# Shaping a minibinder against a clostridial JAB domain protein

The binder covers a helical face of a JAB domain-containing protein from Clostridia, along with neighbouring strands and loops. Leucine and aromatic side chains form a hydrophobic centre, bordered by lysines, arginines and glutamates.

Target sequence: MENSLVNQGVNFVEKNMVVENDDRKIKICNSILQIMYKYIQIVRKSCEAGGILIGRENSGNSNLIIEYVTEPMASDKRSRCRFSRKDKGHLEFFKKVYEENSEIYGYIGEWHTHPENIPHYSFIDANNWKKIGEEMKDRNQYHIIVGIQQVGIWEYNADKKKITQICSVDWKGILKENETLF

Starting binder, 68 residues: MISLAGLSPAVKRAVKAFLNASPDERNEAFEALLDFYDDDDDDDDDDDERQRLFFLFLALFRPKREEQ

Computed backbone of the complex, before any changes:
Amino acid sequence: MENSLVNQGVNFVEKNMVVENDDRKIKICNSILQIMYKYIQIVRKSCEAGGILIGRENSGNSNLIIEYVTEPMASDKRSRCRFSRKDKGHLEFFKKVYEENSEIYGYIGEWHTHPENIPHYSFIDANNWKKIGEEMKDRNQYHIIVGIQQVGIWEYNADKKKITQICSVDWKGILKENETLF
Amino acid sequence: MISLAGLSPAVKRAVKAFLNASPDERNEAFEALLDFYDDDDDDDDDDDERQRLFFLFLALFRPKREEQ
Repeated sequence: MENSLVNQGVNFVEKNMVVENDDRKIKICNSILQIMYKYIQIVRKSCEAGGILIGRENSGNSNLIIEYVTEPMASDKRSRCRFSRKDKGHLEFFKKVYEENSEIYGYIGEWHTHPENIPHYSFIDANNWKKIGEEMKDRNQYHIIVGIQQVGIWEYNADKKKITQICSVDWKGILKENETLF
Repeated sequence: MISLAGLSPAVKRAVKAFLNASPDERNEAFEALLDFYDDDDDDDDDDDERQRLFFLFLALFRPKREEQ
């Protein structure tokens, strides 16, 4: 009677996201999308999740590859509508990635979840992104908000102090589902 | 070209110790800096300093392509 087929399909992120912003290509690896997918706020009471985005830049063409994220940690503050990155483990993880990979990785931006189908940044998000941009004026940052139905990516242009959405994709366009039939 | 403006004298000394640390001392100096990040007195006013320290840490670990 019981078997895995009755327990229905499993969602795997098979595809990278590749975003073309006029000046570069930005690749968000399927591995980090799979991690973020675990935290989508399907249940309305679930808490926001988030962390930092870590990536590397091609030396020849400025293309960006985002390959690591941090996940919520014990000292982080989490509520249904707030994720606040407090735990020193985010820095410790970054340092580990940096040192273990010939120092080519750097901070890209932040990610967090929203309890809505199609995510959009809040006033608080915009303020935080501006503060980050004031601390890292030498490059643009890229931020991800994970909604239930879609993932959105925003660029903060530190010189122009402008937030621009550069991509939005449906989870269904990058997932592979194993449908279960009786 | 890291700015230390607005940081306490103790944090400034710890940053300078980290920057001057030999390769063998660098992890210990990092952990000493990280203690300031983790040293939360339950005062919510420390959130701005924690944010400053977070990006100070990231500035200390720049990708190699960006050295000058």

All structures and binding effects here are computed rather than measured, and may be mistaken. Each mutant carries substitutions in the binder and is compared with the current lead, initially the starting design.

## Arg50→Asp/Phe55→Met

Would you expect this pair to help the binder engage the target?

Prediction: No, engagement seems unaffected, and the lead stays. In binder helix 3, Asp50 replaces a like-charge encounter with target Lys86 by a salt bridge. Met55 keeps phenylalanine's packing on target Tyr107, Ile132 and Glu135 but loses Met136. Gain and loss may cancel.

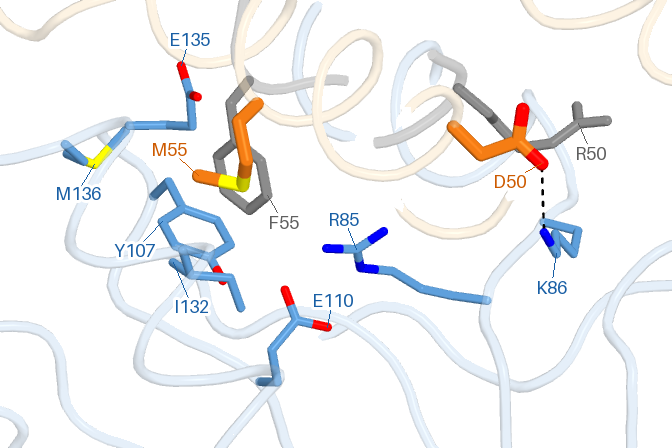
Phe55→Met and Arg50→Asp near target Lys86, Tyr107 and Ile132, with old side chains gray, new ones orange and target residues blue. Only one of the repeated predictions is pictured each time, with dashes for its possible hydrogen bonds; the description keeps to bonds found in a majority of the models.

## Glu31→Arg/Arg65→Met

What does Glu31→Arg/Arg65→Met do to the strength of the complex?

Prediction: Nothing notable, so neither is kept. Arg31, in helix 2, removes a negative charge near target Glu92 but finds no steady partner. Loop residue 65 gives up its salt bridge to target Glu57, perhaps offsetting that relief.

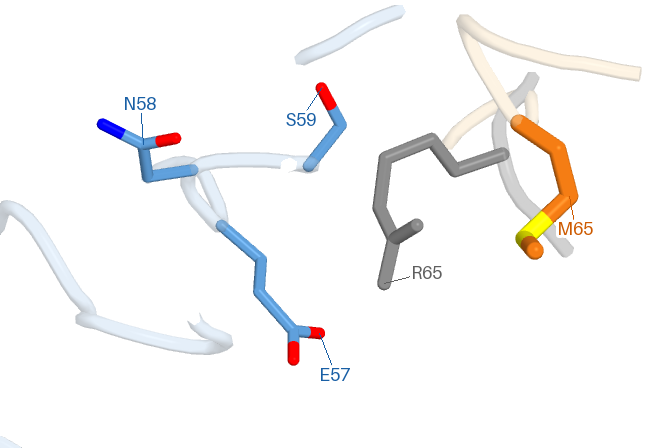
Arg65→Met beside target Glu57, Asn58 and Ser59.

## Phe30→Ile/Phe61→Leu

How does this pair alter the way the binder recognises the target?

Prediction: Recognition improves, making this the current lead. Ile30 still rests on target Lys95, and Leu61, just past helix 3, still meets target Phe94, Lys95 and Tyr98. Binder Phe57 now reaches Lys95 too. Smaller hydrophobic side chains may seat the binder more comfortably, though neither substitution can be credited alone.

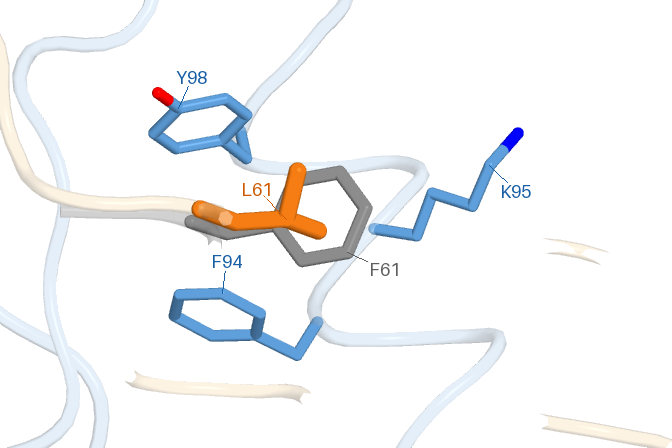
Phe61→Leu against target Phe94, Lys95 and Tyr98.

## Phe55→Asp

Suppose Phe55→Asp were present. Would the binder hold the target more poorly?

Prediction: No, better, and Asp55 joins the lead. It retains only target Ile132, abandoning Tyr107, Glu135 and Met136, so local packing does not explain the gain. Elsewhere, binder Arg26 acquires a hydrogen bond to target Tyr98 and a salt bridge to Glu103, suggesting a shift in how the binder sits.

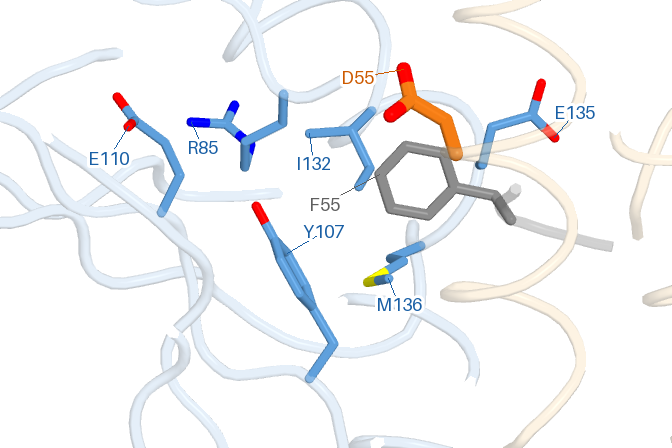
Phe55→Asp among target Arg85, Tyr107, Ile132, Glu135 and Met136.

## Asn27→Ser/Glu31→Asp/Asp41→Arg/Asp47→Glu

Is it correct to say that this mutant outperforms the current lead?

Prediction: Yes, and all four substitutions are carried forward. On helix 2, Ser27 hydrogen-bonds to target Glu99, where asparagine only packed, and Asp31 preserves a salt bridge with target Lys95. In the loop, previously unengaged position 41 grazes target Lys86, while Glu47 loses the bridge to that lysine. Binder Asp48 gains one to target Lys131. The new polar contacts plausibly outweigh the loss.

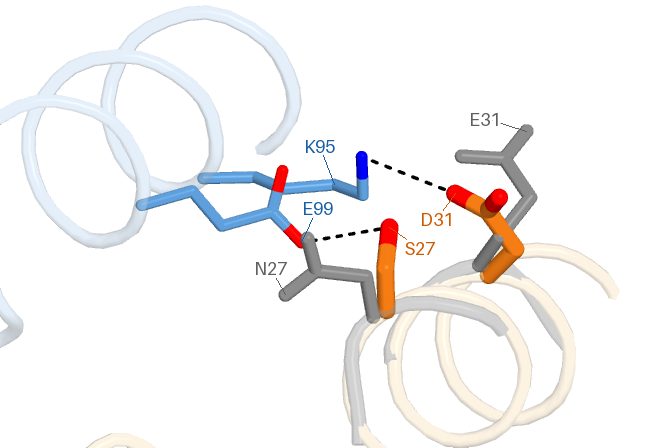
Asn27→Ser and Glu31→Asp facing target Lys95 and Glu99.

## Tyr37→Phe/Ala59→Glu/Leu61→Tyr/Lys64→Met

Would you expect these substitutions to help engagement?

Prediction: No, they should hinder it greatly, and are discarded. Phe37 lacks the hydroxyl that bonded to the backbone of target Lys86. Glu59 loses alanine's packing on target Glu135 and Met136, and Met64 cannot form lysine's salt bridge with target Glu103. Tyr61 adds a hydrogen bond to target Glu99, apparently without compensating.

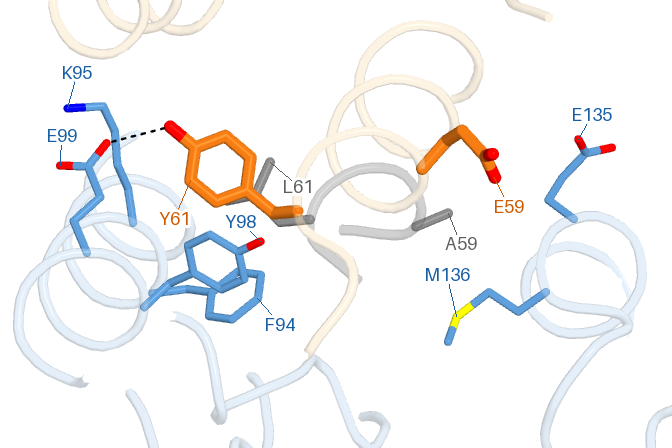
Leu61→Tyr and Ala59→Glu with target Phe94, Tyr98, Glu99, Glu135 and Met136.

## Tyr37→Ala/Asp48→Lys/Phe57→Leu/Glu66→Ala

What does this combination do to the strength of the complex?

Prediction: It weakens it, so the lead stands. Ala37 loses target Lys86 and scarcely reaches Lys88 and Leu91. Leu57 keeps target Leu91 but misses Phe94. Lys48 and Ala66 forfeit salt bridges to target Lys131 and Arg56, respectively. Both thinner packing and lost charge pairing could contribute.

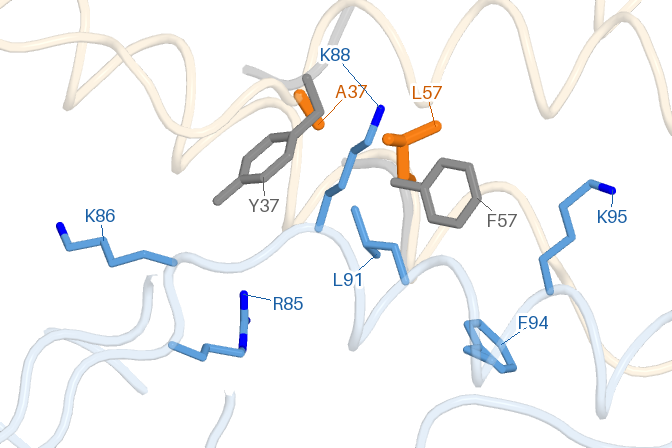
Tyr37→Ala and Phe57→Leu near target Lys86, Lys88, Leu91 and Phe94.

## Arg26→Met/Lys64→Leu

How does Arg26→Met/Lys64→Leu alter recognition?

Prediction: Recognition worsens sharply, and the pair is dropped. Arg26 in helix 2 and Lys64 in the closing loop both formed salt bridges with target Glu103. Met26 now merely packs on target Tyr98, while Leu64 retains packing and a backbone hydrogen bond to Glu103. Stripping that glutamate of its positive partners is the likely cost.

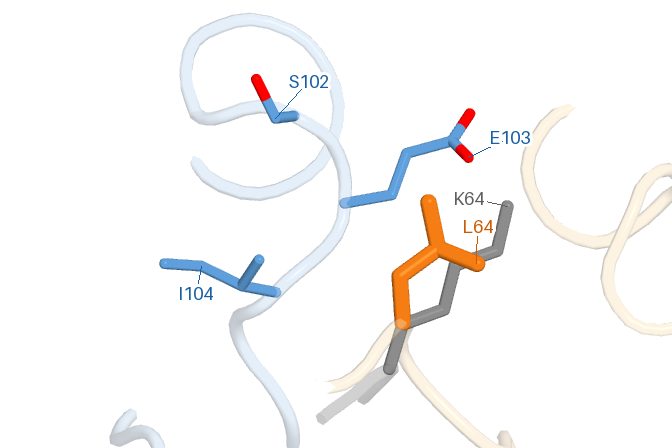
Lys64→Leu beside target Ser102, Glu103 and Ile104.

## Ile30→Met

Suppose Ile30→Met were present. Would this become a poorer binder?

Prediction: No, about as good as before, so Ile30 stays. Methionine covers the same target residues, Lys95, Tyr98 and Glu99. This patch seems to accept either a branched or a flexible hydrophobic side chain.

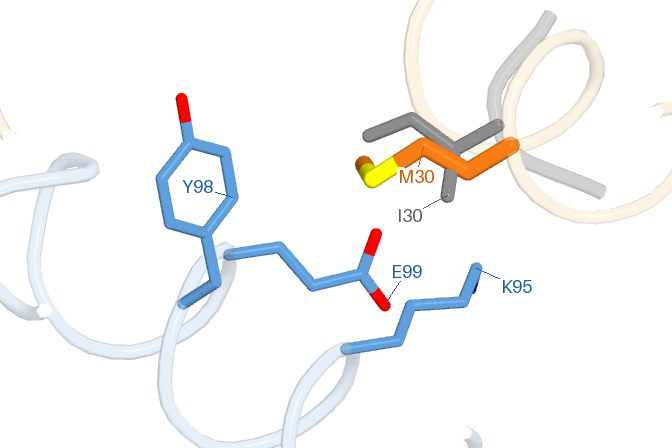
Ile30→Met against target Lys95, Tyr98 and Glu99.

## Arg26→Lys/Asp55→Tyr/Lys64→Arg/Glu66→Met

Is it fair to say that this mutant outperforms the current lead?

Prediction: No, it is on par and is not adopted. Lys26 keeps the salt bridge to target Glu103 but loses the Tyr98 hydrogen bond. Arg64 trades its bridge for a hydrogen bond to the backbone of target Ser102. Tyr55 adds packing on target Tyr107 and Glu135, while Met66 releases target Arg56. Keeping positive charge near Glu103 may be what makes these exchanges tolerable.

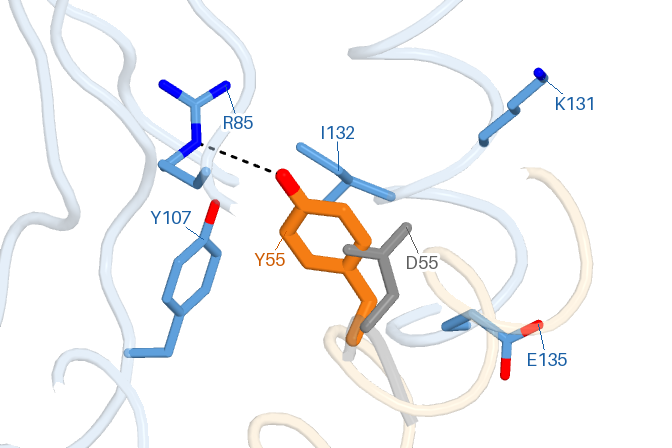
Asp55→Tyr among target Tyr107, Ile132 and Glu135.

## Arg26→His/Ser27→Glu/Asp31→Tyr/Leu58→Phe

Would you expect these substitutions to help the binder engage?

Prediction: No, they should hinder it severely, and none is kept. His26 offers target Glu103 a hydrogen bond instead of a salt bridge. Glu27 puts like charge beside its former partner, target Glu99, and Tyr31 packs on target Lys95 without pairing its charge. Phe58, in helix 3, keeps most of leucine's hydrophobic contacts but loses target Ile132. Poorer charge matching along helix 2 is a plausible cause.

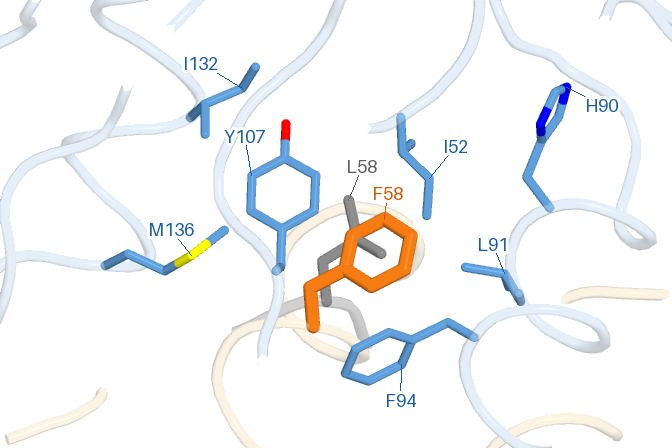
Leu58→Phe among target Ile52, Leu91, Phe94, Tyr107 and Ile132.

## Leu7→Phe/Ile30→Phe

What does Leu7→Phe/Ile30→Phe do to the strength of the complex?

Prediction: Nothing notable, leaving the lead unchanged. Loop position 7 has no steady target contact with either side chain. Phe30 keeps target Lys95 but loses Tyr98 and Glu99. Since the original ring returns without evident cost, its removal may not have driven the earlier gain.

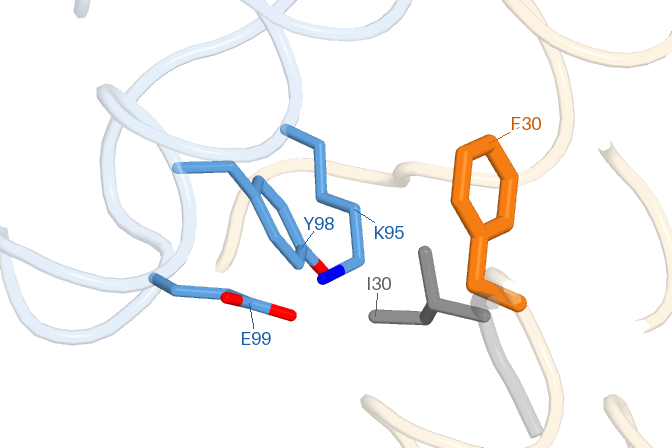
Ile30→Phe near target Lys95, Tyr98 and Glu99.

## Leu34→Ile/Asp39→Ala/Asp55→Arg/Glu66→Met

How do these substitutions alter recognition?

Prediction: Recognition is essentially unchanged, and the lead stays. Ile34 adds target Lys95 to leucine's contacts with Lys88, Leu91 and Glu92. Ala39 sheds both a repulsion from target Asp87 and a hydrogen bond to Lys88. Arg55 brings like charge near target Lys131, and Met66 exchanges its salt bridge for packing on target Ser59 and Ile104. These effects may balance out.

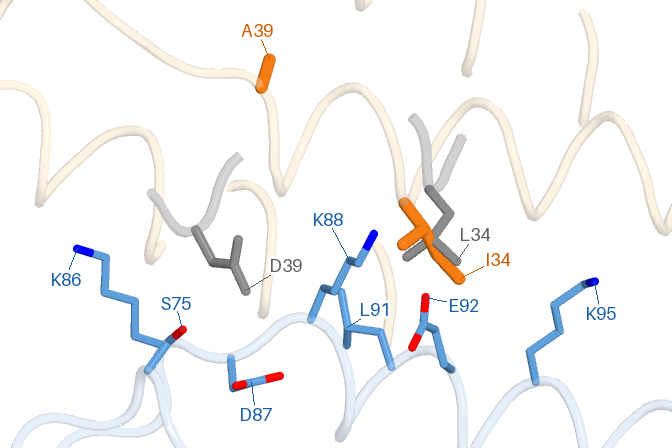
Leu34→Ile and Asp39→Ala along target Asp87, Lys88, Leu91, Glu92 and Lys95.

## Tyr37→Ile/Arg50→Tyr/Phe54→Thr/Leu61→Pro

Suppose all four were present. Would this become a poorer binder?

Prediction: Yes, much poorer, so they are set aside. Ile37 and Thr54 each retain only target Leu91, whereas the original rings also reached Lys86 and Lys88, and Arg85 and His90, respectively. Tyr50 hydrogen-bonds to the target backbone at Lys86 instead of Arg85. Pro61 still meets target Phe94 and Tyr98 but may constrain the loop. Reduced aromatic coverage is a likely contributor.

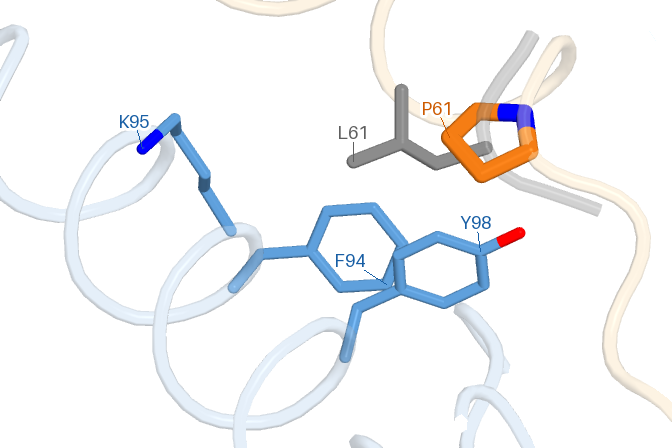
Leu61→Pro beside target Phe94, Lys95 and Tyr98.

## Gln51→Asn/Phe54→Arg/Asp55→Glu/Leu61→Pro

Is it correct to say that this mutant binds better than the current lead?

Prediction: No, it falls far short and is discarded. Its placement is too uncertain for new contacts to be read. Previously, Gln51 hydrogen-bonded to target Asn128, Asp55 touched Ile132, and Phe54 and Leu61 covered the target's hydrophobic centre. Arg54 would put a charge between target Leu91 and the positive Arg85, a plausible but unproven problem.

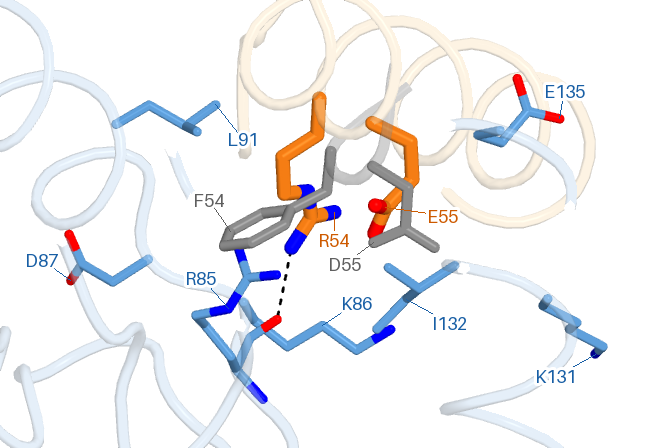
Phe54→Arg and Asp55→Glu near target Arg85, Leu91, Lys131 and Ile132.

## Asp31→Glu/Tyr37→Arg/Glu47→Ala/Lys64→Met

Would you expect this set to help engagement?

Prediction: No, it should hinder it greatly, and the lead holds. Glu31 preserves the salt bridge to target Lys95, and position 47 remains marginal. Arg37, however, loses all of tyrosine's steady contacts, perhaps repelled by target Lys86 and Lys88. Met64 again gives up the bridge to target Glu103. These two are the likelier causes.

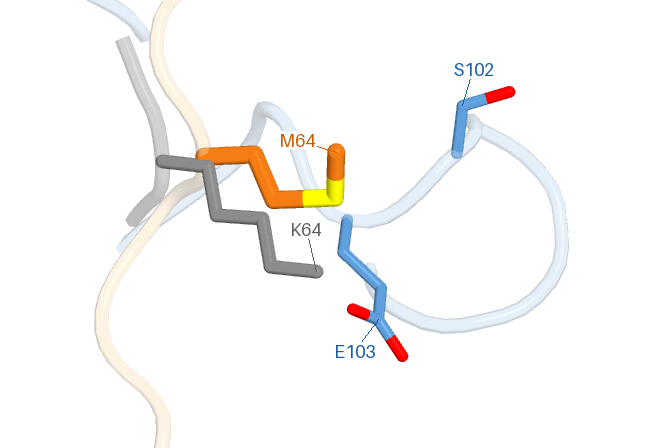
Lys64→Met beside target Ser102 and Glu103.

## Arg50→Val

What does Arg50→Val do to the strength of the complex?

Prediction: It weakens it greatly, so Arg50 stays. Arginine hydrogen-bonded to the backbone of target Arg85 and packed on Lys86; valine reaches neither. Binder Gln51 also loses its bond to target Asn128. Since the earlier Asp50 mutant paired with Lys86 and held level, a polar link to this target loop may matter more than positive charge.

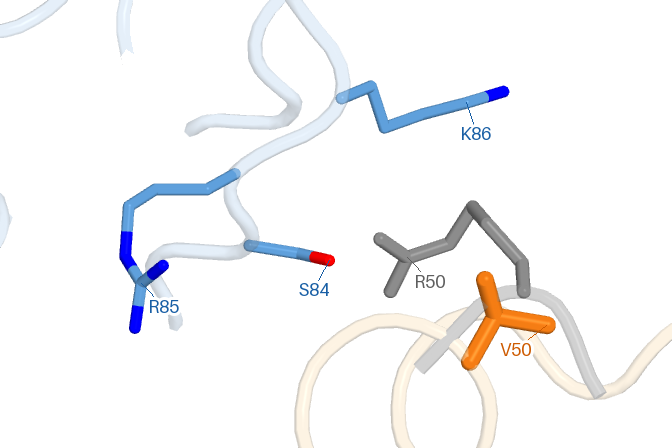
Arg50→Val facing target Ser84, Arg85 and Lys86.

## Ile30→Met/Leu34→Ile/Asp40→Leu/Arg62→Val

How does this combination alter recognition?

Prediction: Recognition improves, and this mutant becomes the lead. Met30 packs on target Lys95 and Tyr98, though no longer Glu99, and Ile34 gains Lys95. Position 40 still has no steady contact. Val62 keeps the backbone hydrogen bond to target Tyr98 while dropping both a salt bridge to Asp138 and a repulsion from Arg139. Binder Asp35 gains a bridge to target Lys88. Met30 alone was neutral, so the benefit probably needs the other substitutions.

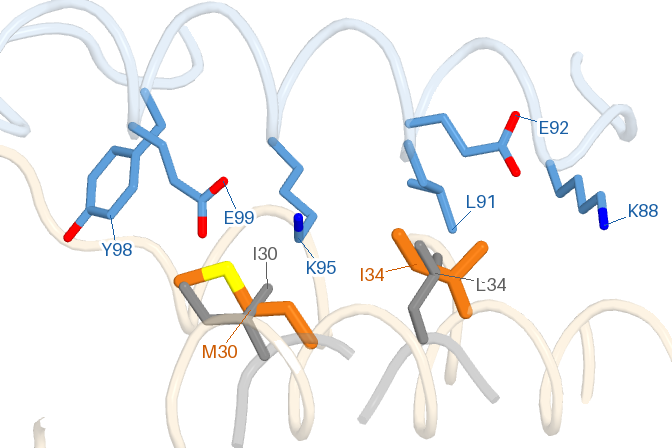
Leu34→Ile and Ile30→Met along target Lys88, Leu91, Glu92, Lys95 and Tyr98.

## What this target wants from a binder

That last mutant is the best overall, with a confidently modelled interface and far better predicted binding than the starting design.

Final sequence: MISLAGLSPAVKRAVKAFLNASPDERSEAMDALIDFYDDLRDDDDDEDERQRLFDLFLALLVPKREEQ

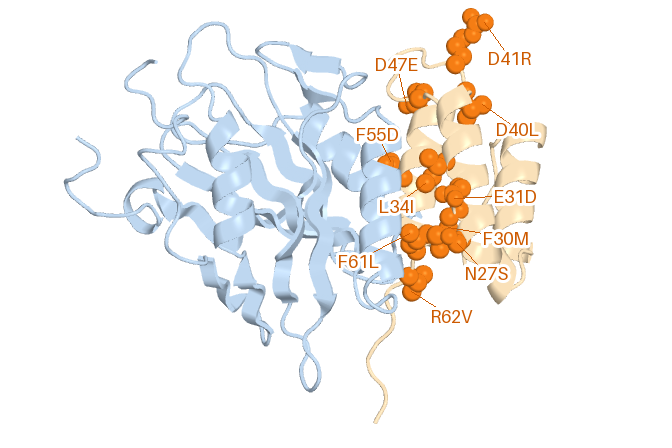
The final complex, with the target pale blue, the binder pale orange and side chains that differ from the start as orange spheres.

The predictions favor a hydrophobic centre. Binder Phe54, Phe57, Leu58 and Leu61 cover the target patch formed by Leu91, Phe94, Tyr98 and Tyr107, with aliphatic residues at 30 and 34 alongside. Tyr37 supplies both a ring and a hydrogen bond to the target's Lys86 backbone. Every mutant replacing it fared worse, although none changed it alone.

Around that centre, they favor matched polar groups: positive binder residues at 26 and 64 for target Glu103, Ser27 for Glu99, and acids at 31, 35 and 38 for Lys95 and Lys88. Binder position 50 appears to need a polar side chain reaching target Arg85 or Lys86. Aspartate is favored over phenylalanine at 55 and pairs with target Arg85 in the final model, though that position seems tolerant.

The predictions argue most directly against valine at binder position 50. From combined substitutions, they also discourage hydrophobic replacements at 64, an acid at 27, proline at 61, and losing the rings at 37 and 54.